Scientist: A tyrosine sits amid the helical site on our target, a putative methyltransferase from Candidatus Midichloria mitochondrii. Facing it is a 90-residue minibinder.

The target sequence is: MVVFHDHSSSEEQNKIINYLLNGEDMALVSDAGTPLISDPGYGIVNTAIKAGIKVTAIPGPCSAITALTLSGLPTNSFMFIGFLPNTLQSRLKELISVKEIEATLIFFETAKRLLAVLHDFLEVFGNRKMAIGRELTKLYEEVRYGNVVEQINYWQGKALKGEFVLILEGAIKETLSDEEIKKQMTSLLNKMSFKDAISFAKDSLGISKKKAYEIALQIIRD

The starting binder is: SLPKIRGYVGFLKDATAEQIDPFIIRDAARDLLEVVRAYDGFTPQDRRDLIADLRETIDNAREAMRENPQYADVYQAIIDLAEQAIARLQ

In silico complex, binder last:
């Protein structure tokens, strides 16, 4: 068995590729149900595909998907983030970069870092809904539902061991009502050309060009 | 009122250029004609500006008619209404 990391040398990758090109079959394995945060298999899989080597996968348990299905949060769109950076500054930077993503967010964390990360969630995301799974697919698995504050309160003071999957509600963009859009378009039409107001409504208010014209006509009639 | 008339004319010019639903454009052209006929406070500058925009509306509608022959009757109605509004403004 060969240990493989993202930082594995080009020589080691070429050695593996040469085995495969000579007709040898290889399997990439990791701990069951734990997605790789650094994804050390990506480089070798990408190179194998470019070399015309057949790549296949055997589906197995995935703690991220298991946690997602149990979370009570939307599953139709999600983003896997995995483990966050170790330093506070890098961690906050990454959280800020995903703050506006409307899809459900999936993180991994260790027991040691859980509470610190939850406080960072509160600072960056606010008090969003979330679920936390502990030791999923194992004998003593636990899933806890609640917003970030409720999670902090529940996990604080507990003897924490094992691995955690954090499922966080995505950003909720407030959809402006037709009445709110009409108010804003009325203001725009007093300040700028008709064409500019339509363009603003399309780009900034998130409505279709057709809808913007329909609302503008209502404003004119009023 | 003049702001309402300017609104309709701006709508017609832009909506015909973008080829938005021609039935909506026709209904707006009817509304414009009614308001233009009822208003008597036009300055010469108002007339010139409105006529220029209505002529552009007609040009846009003719182009849209060529590109969408299935809507030719509706675009012709838009043209006819815009021409009647121009006649009132002259």
């Amino acid at each position: 068995m060969v240990v493989f990391h993202d930082h594995s040398s080009s020589e080691e990758q070429n050695k593996i590729i040469n085995y495969l090109l000579n007709g040898e079959d290889m399997a990439l394995v990791s701990d069951a149900g734990t997605p790789l945060i650094s994804d050390p298999g990506y480089g070798i899989v990408n190179t194998a595909i470019k070399a015309g080597i057949k790549v296949t996968a055997i589906p197995g348990p995935c703690s991220a998907i298991t946690a997602l299905t149990l979370s009570g949060l939307p599953t139709n769109s999600f983003m896997f983030i995995g483990f966050l950076p170790n330093t506070l500054q890098s961690r906050l930077k990454e959280l800020i970069s995903v703050k506006e993503i409307e899809a459900t967010l999936i993180f991994f964390e260790t027991a040691k870092r859980l509470l610190a990360v939850l406080h960072d969630f509160l600072e960056v995301f606010g008090n969003r809904k979330m679920a936390i799974g502990r030791e999923l697919t194992k004998l003593y698995e636990e899933v806890r539902y609640g917003n970030v504050v409720e999670q902090i309160n529940y996990w604080q003071g507990k003897a924490l061991k094992g691995e955690f999957v954090l499922i966080l509600e995505g950003a909720i963009k407030e959809t402006l009502s037709d009445e709110e859009i009409k108010k804003q378009m009325t203001s725009l039409l007093n300040k700028m050309s008709f064409k500019d107001a339509i363009s603003f409504a399309k780009d900034s208010l998130g409505i279709s060009k057709k809808k913007a014209y329909e609302i503008a006509l209502q404003i004119i009639r009023d | 009122s003049l702001p309402k008339i300017r609104g309709y004319v701006g709508f017609l010019k832009d909506a015909t250029a973008e080829q938005i639903d021609p039935f909506i454009i026709r209904d707006a052209a009817r509304d414009l004609l009614e308001v233009v006929r009822a208003y008597d406070g036009f300055t010469p500058q108002d007339r010139r500006d409105l006529i220029a925009d209505l002529r552009e509306t007609i040009d846009n509608a003719r182009e849209a008619m060529r590109e969408n022959p299935q809507y030719a009757d509706v675009y012709q109605a838009i043209i006819d209404l815009a021409e009647q509004a121009i006649a009132r403004l002259q």

How do they meet?

Colleague: The structures are computed, so every binding effect is a prediction rather than a measurement. That tyrosine is Tyr213, and residues numbered above 90 all belong to the target. The binder's first helix lies against Phe194, Tyr213, Leu217 and Ile220, while a loop and the second helix also reach the site. Lys209 and Arg221 form salt bridges with the binder. We compare each mutant with the parent, the best design so far.

Scientist: Ile24, on the binder's second helix, touches Glu214. With I24M, does the binder hold on any differently?

Colleague: Yes, it is predicted to hold on better, so this becomes the parent. Met24 reaches Lys210, Tyr213 and Leu217 as well as Glu214, and binder Glu18 gains a hydrogen bond to Tyr213. The longer, unbranched chain probably follows the target's surface more closely.

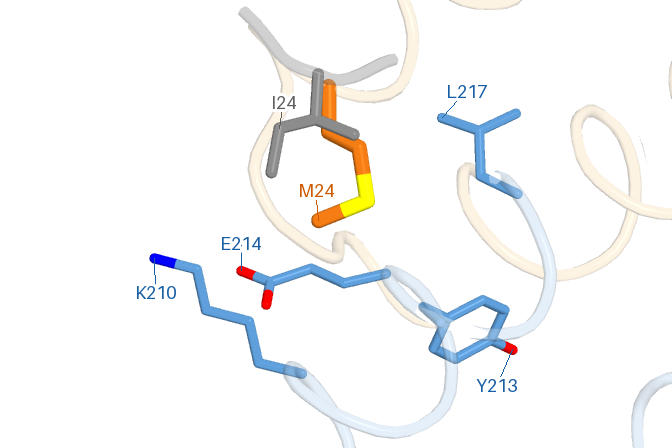
I24M beside target Lys210, Tyr213, Glu214 and Leu217, with the old side chain gray, the new one orange and target residues blue. Throughout, dashed lines are the polar contacts of just the one model drawn; the description keeps to bonds found in a majority of the models.

Scientist: Glu18 pairs with Lys209 and hydrogen-bonds to Tyr213, while Ala28 rests on Leu217. What does E18T+A28G do to the strength of the complex?

Colleague: Nothing notable in the prediction, and the parent stays. Thr18 loses the salt bridge but still touches Lys209 and hydrogen-bonds to Tyr213, while Gly28 only grazes Leu217. New contacts from binder Asp14 to Lys195 and Tyr213 may offset the losses.

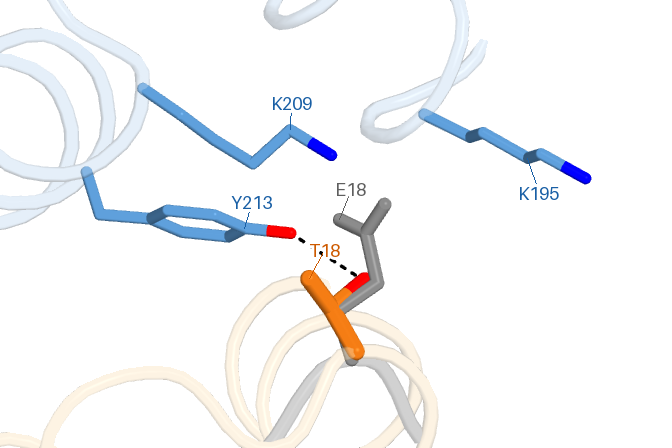
E18T with target Lys195, Lys209 and Tyr213.

Scientist: E18D+D31E shortens the acid paired with Lys209 and lengthens the one paired with Arg221. Is that favourable or unfavourable?

Colleague: Favourable, as modelled, and both edits carry forward. Both salt bridges persist, and Asp18 also nestles against Lys209 while keeping the Tyr213 hydrogen bond. Binder Lys4 replaces Tyr8 against Arg221, and Asp14's backbone gains a hydrogen bond to Tyr213. The new lengths may space the charges better, though neither edit can take sole credit.

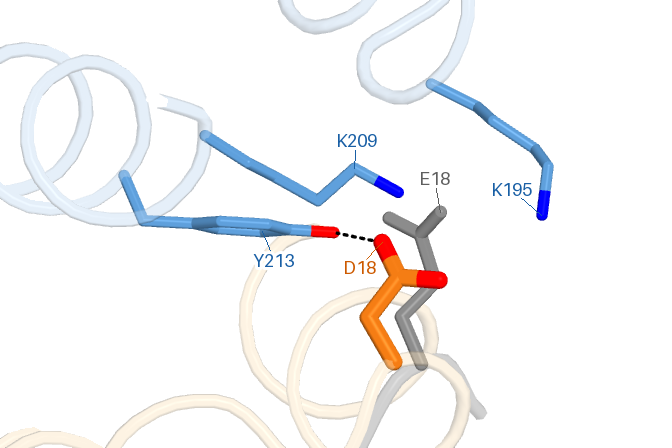
E18D with target Lys195, Lys209 and Tyr213.

Scientist: Asp14 touches Phe194, Lys195 and Tyr213, and Ile20 in the loop touches Lys209 and Tyr213. Does D14Y+I20Q change the binder's hold?

Colleague: Yes, the predicted hold improves, making this the parent. Tyr14 keeps those neighbours but loses a hydrogen bond to Lys195's backbone, and Gln20 touches only Tyr213. Binder Asp21 loses its salt bridge to Lys210, and Met24 leaves Tyr213. A ring may suit the aromatic neighbours of position 14, but the contacts alone don't explain the gain.

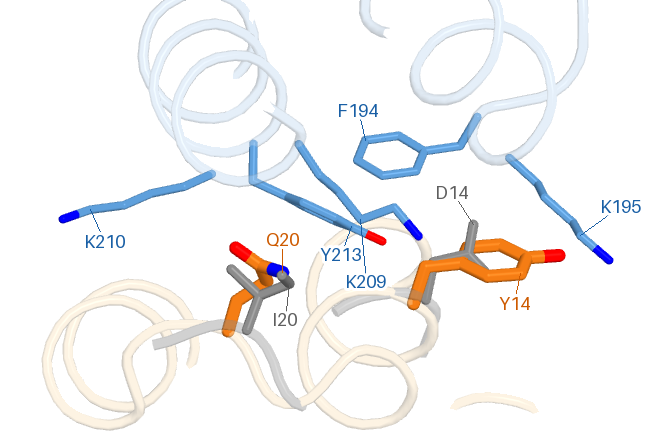
D14Y+I20Q with target Phe194, Lys195, Lys209, Lys210 and Tyr213.

Scientist: Tyr8 lies on Leu217 and Ile220, and Ala15 on Tyr213. What does Y8F+A15Y do to the complex?

Colleague: It greatly weakens predicted binding. Both new residues keep the old partners, but binder Phe11 loses Ile220 and Gln20 loses Tyr213. A ring replacing alanine's methyl may wedge the surfaces apart, though losing Tyr8's hydroxyl could also matter.

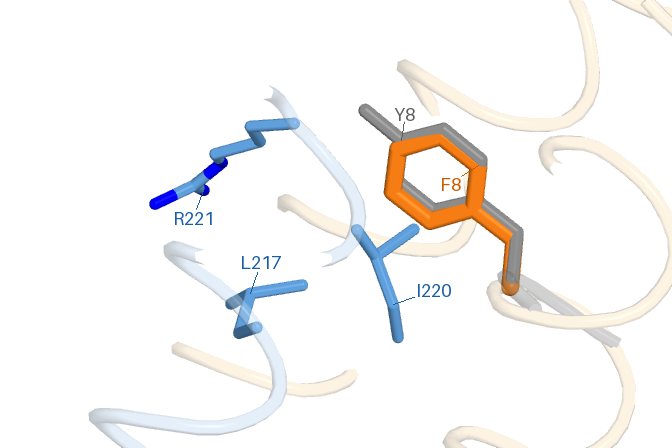
Y8F with target Leu217, Ile220 and Arg221.

Scientist: Q20N shortens the loop amide that touches Tyr213. Favourable or unfavourable?

Colleague: Unfavourable, by the prediction. Asn20 still touches Tyr213, and Met24 even regains that ring, so the contacts offer no clear explanation.

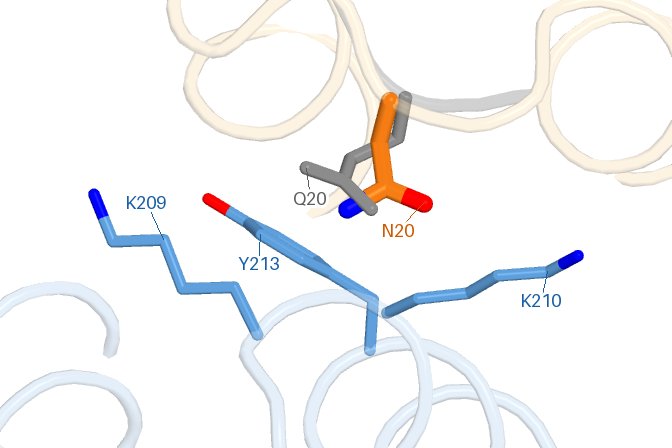
Q20N with target Lys209, Lys210 and Tyr213.

Scientist: Y8D replaces the ring over Leu217 and Ile220 with an acid. Does the binder hold on differently?

Colleague: Yes, it is expected to hold far less well, and the mutant cannot be placed reliably on the target. Aspartate probably covers those hydrophobic side chains poorly, and its charge is costly to take out of water.

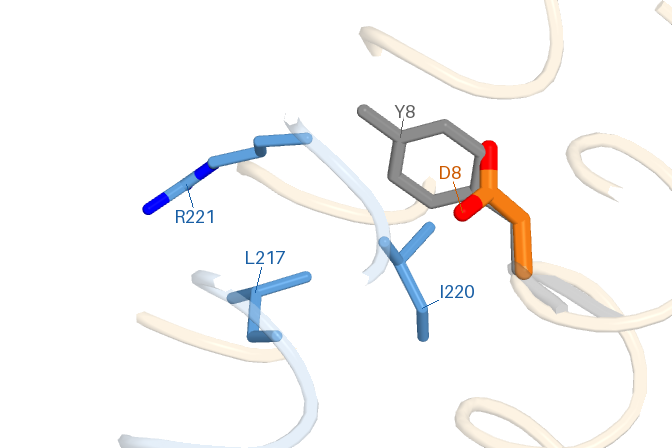
Y8D laid onto the parent's pose, with target Leu217, Ile220 and Arg221.

Scientist: Tyr14 meets Phe194, Lys195 and Tyr213, and Ala15 meets Tyr213. How does Y14M+A15L affect the complex?

Colleague: The modelled complex is much weaker. Met14 keeps those neighbours and Leu15 adds Phe194, but Asp18 no longer packs against Lys209 or Tyr213, and Ala28 leaves Leu217. Bulk at 15 may shift the binder, although this pair cannot separate the two edits.

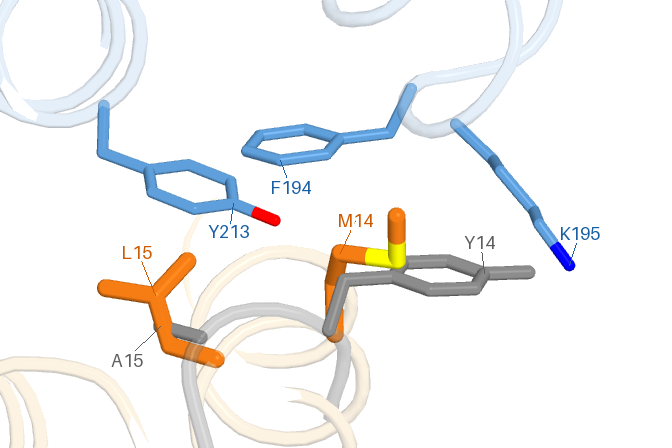
Y14M+A15L with target Phe194, Lys195 and Tyr213.

Scientist: And Y14H alone, among those same three neighbours: favourable or unfavourable?

Colleague: Neither; it looks neutral in the prediction, so Tyr14 stays. His14 loses Lys195 but keeps Phe194 and Tyr213, including the hydrogen bond from its own backbone. A smaller ring apparently suffices.

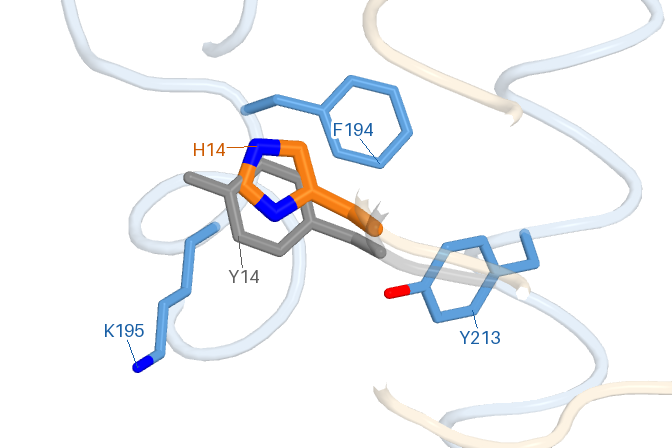
Y14H with target Phe194, Lys195 and Tyr213.

Scientist: Gly7 hardly reaches Ile220, while Phe11 spans Phe194, Tyr213, Leu217 and Ile220. Does G7M+F11Y alter the hold?

Colleague: Not really; predicted binding is about the same, and the parent stays. Tyr11 keeps phenylalanine's partners, and Met7 reaches Leu189 and Ile220. However, Lys4 lets go of Arg221 and Tyr8 of Leu217, so gains and losses may cancel.

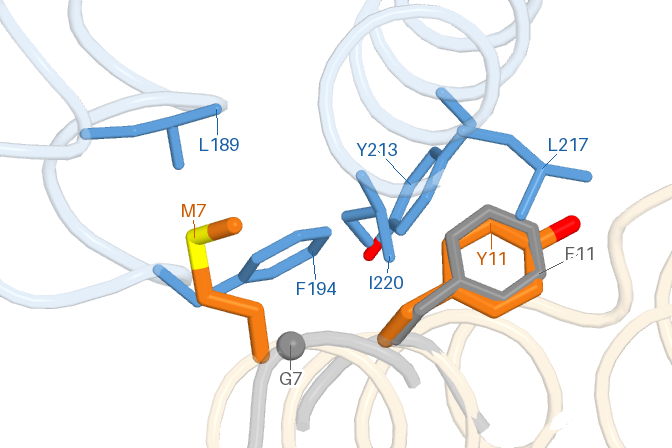
G7M+F11Y with target Leu189, Phe194, Tyr213, Leu217 and Ile220.

Scientist: Ala15 faces Tyr213 and Ala28 faces Leu217. What does A15M+A28K do to binding strength?

Colleague: It lowers it sharply in the prediction, leaving no trustworthy bound arrangement. Both long chains may crowd the interface, and lysine would bring a charge near hydrophobic Leu217.

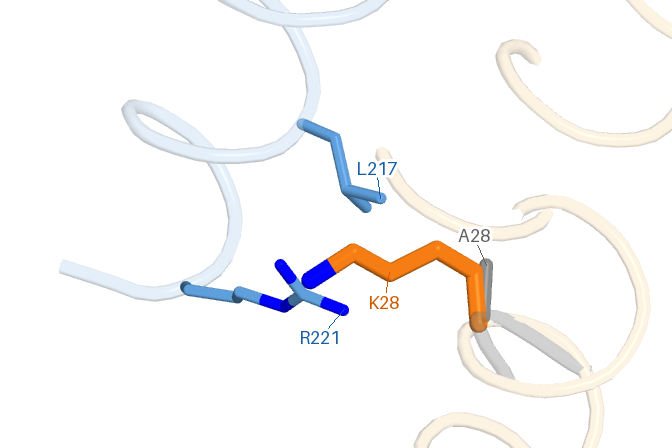
A28K laid onto the parent's pose, with target Leu217 and Arg221.

Scientist: Take A15L by itself, changing only the alanine against Tyr213. Favourable or unfavourable?

Colleague: Strongly unfavourable, as computed. Leu15 adds Phe194, but Phe11 loses Tyr213, Tyr14 loses its backbone hydrogen bond to that residue, and Asp18 stops packing against Lys209. Leucine probably props the helix away from the target. It could account for the Y14M+A15L result without any harm from Met14.

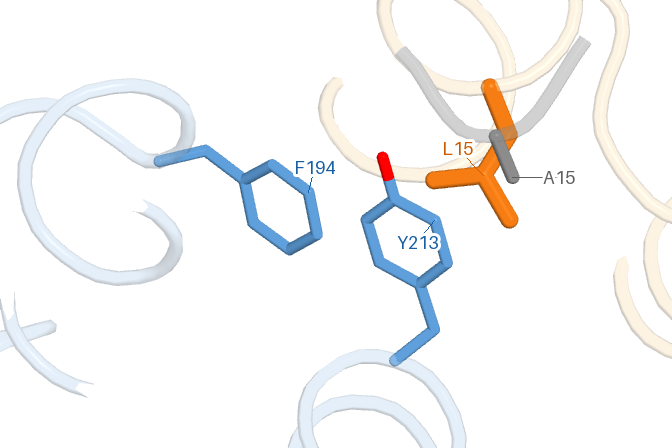
A15L with target Phe194 and Tyr213.

Scientist: Tyr8 covers Leu217 and Ile220, and Gln20 touches Tyr213. Does Y8L+Q20L hold on any differently?

Colleague: Yes, it is predicted to hold less well. Leu20 keeps Tyr213, but Leu8 reaches only Ile220, and Lys4 loses Ile220 and Arg221. Leucine may lack the ring's reach at 8, though the loop edit could contribute.

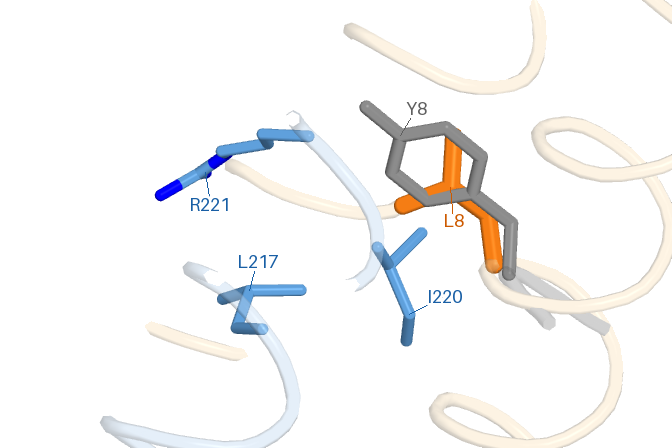
Y8L with target Leu217, Ile220 and Arg221.

Scientist: A15S+A28V changes the alanines on Tyr213 and Leu217. What happens to the complex?

Colleague: It weakens in the prediction. Both positions keep their partners, but Tyr8 loses Leu217 and Met24 loses Glu214. Serine's hydroxyl or valine's branching may disturb a close fit.

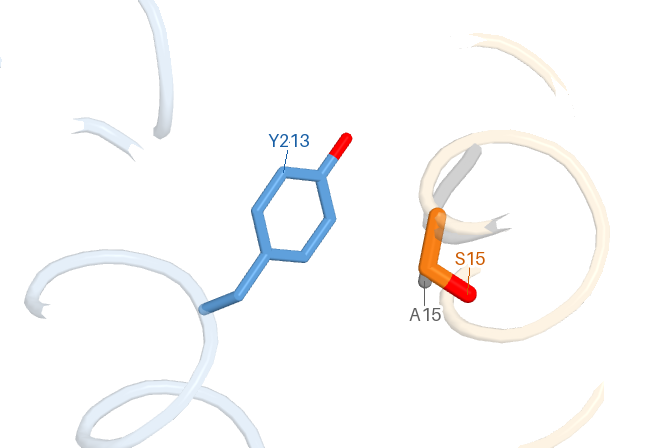
A15S with target Tyr213.

Scientist: Phe11 contacts Phe194, Tyr213, Leu217 and Ile220, and Ala28 shares Leu217. Is F11N+A28L favourable or unfavourable?

Colleague: It is predicted to be highly unfavourable, with no dependable placement on the target. Small, polar asparagine probably leaves the hydrophobic patch uncovered, and Leu28 may add crowding.

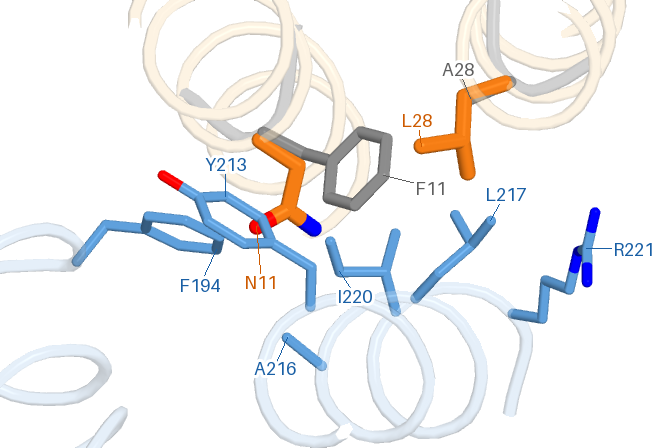
F11N+A28L laid onto the parent's pose, with target Phe194, Tyr213, Ala216, Leu217, Ile220 and Arg221.

Scientist: Which design comes out best overall?

Colleague: The one carrying D14Y+E18D+I20Q+I24M+D31E. It is predicted to bind far better than the start, with a confidently modelled interface.

Its sequence is: SLPKIRGYVGFLKYATADQQDPFMIRDAARELLEVVRAYDGFTPQDRRDLIADLRETIDNAREAMRENPQYADVYQAIIDLAEQAIARLQ

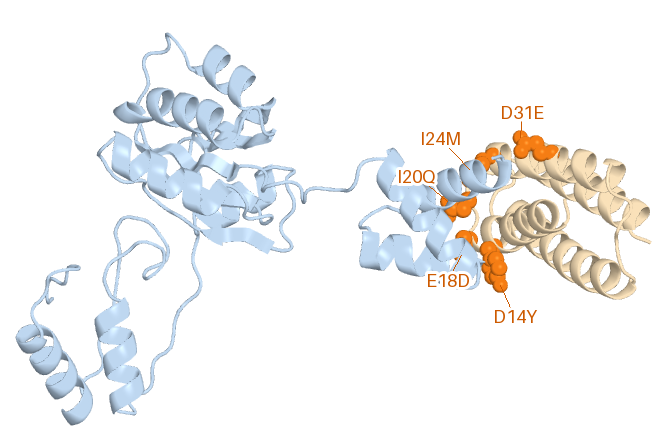
The whole final complex, with the target pale blue, the binder pale orange and side chains that differ from the start as orange spheres.

Scientist: So what does this target want from a binder?

Colleague: The predictions favour rings at binder positions 8, 11 and 14, covering target Phe194, Tyr213, Leu217 and Ile220. Histidine serves at 14, and tyrosine seems tolerated at 11, at least alongside Met7. They also favour flexible methionine at 24 and glutamine over asparagine at 20. Asp18 and Glu31, which arrive together, suit target Lys209 and Arg221.

Keep alanine at 15, against Tyr213, and probably a small residue at 28, although that position never changes alone. Avoid bulk at 15, an acid at 8 and, most likely, a small polar residue at 11. A larger side chain can gain a contact of its own while costing its neighbours theirs.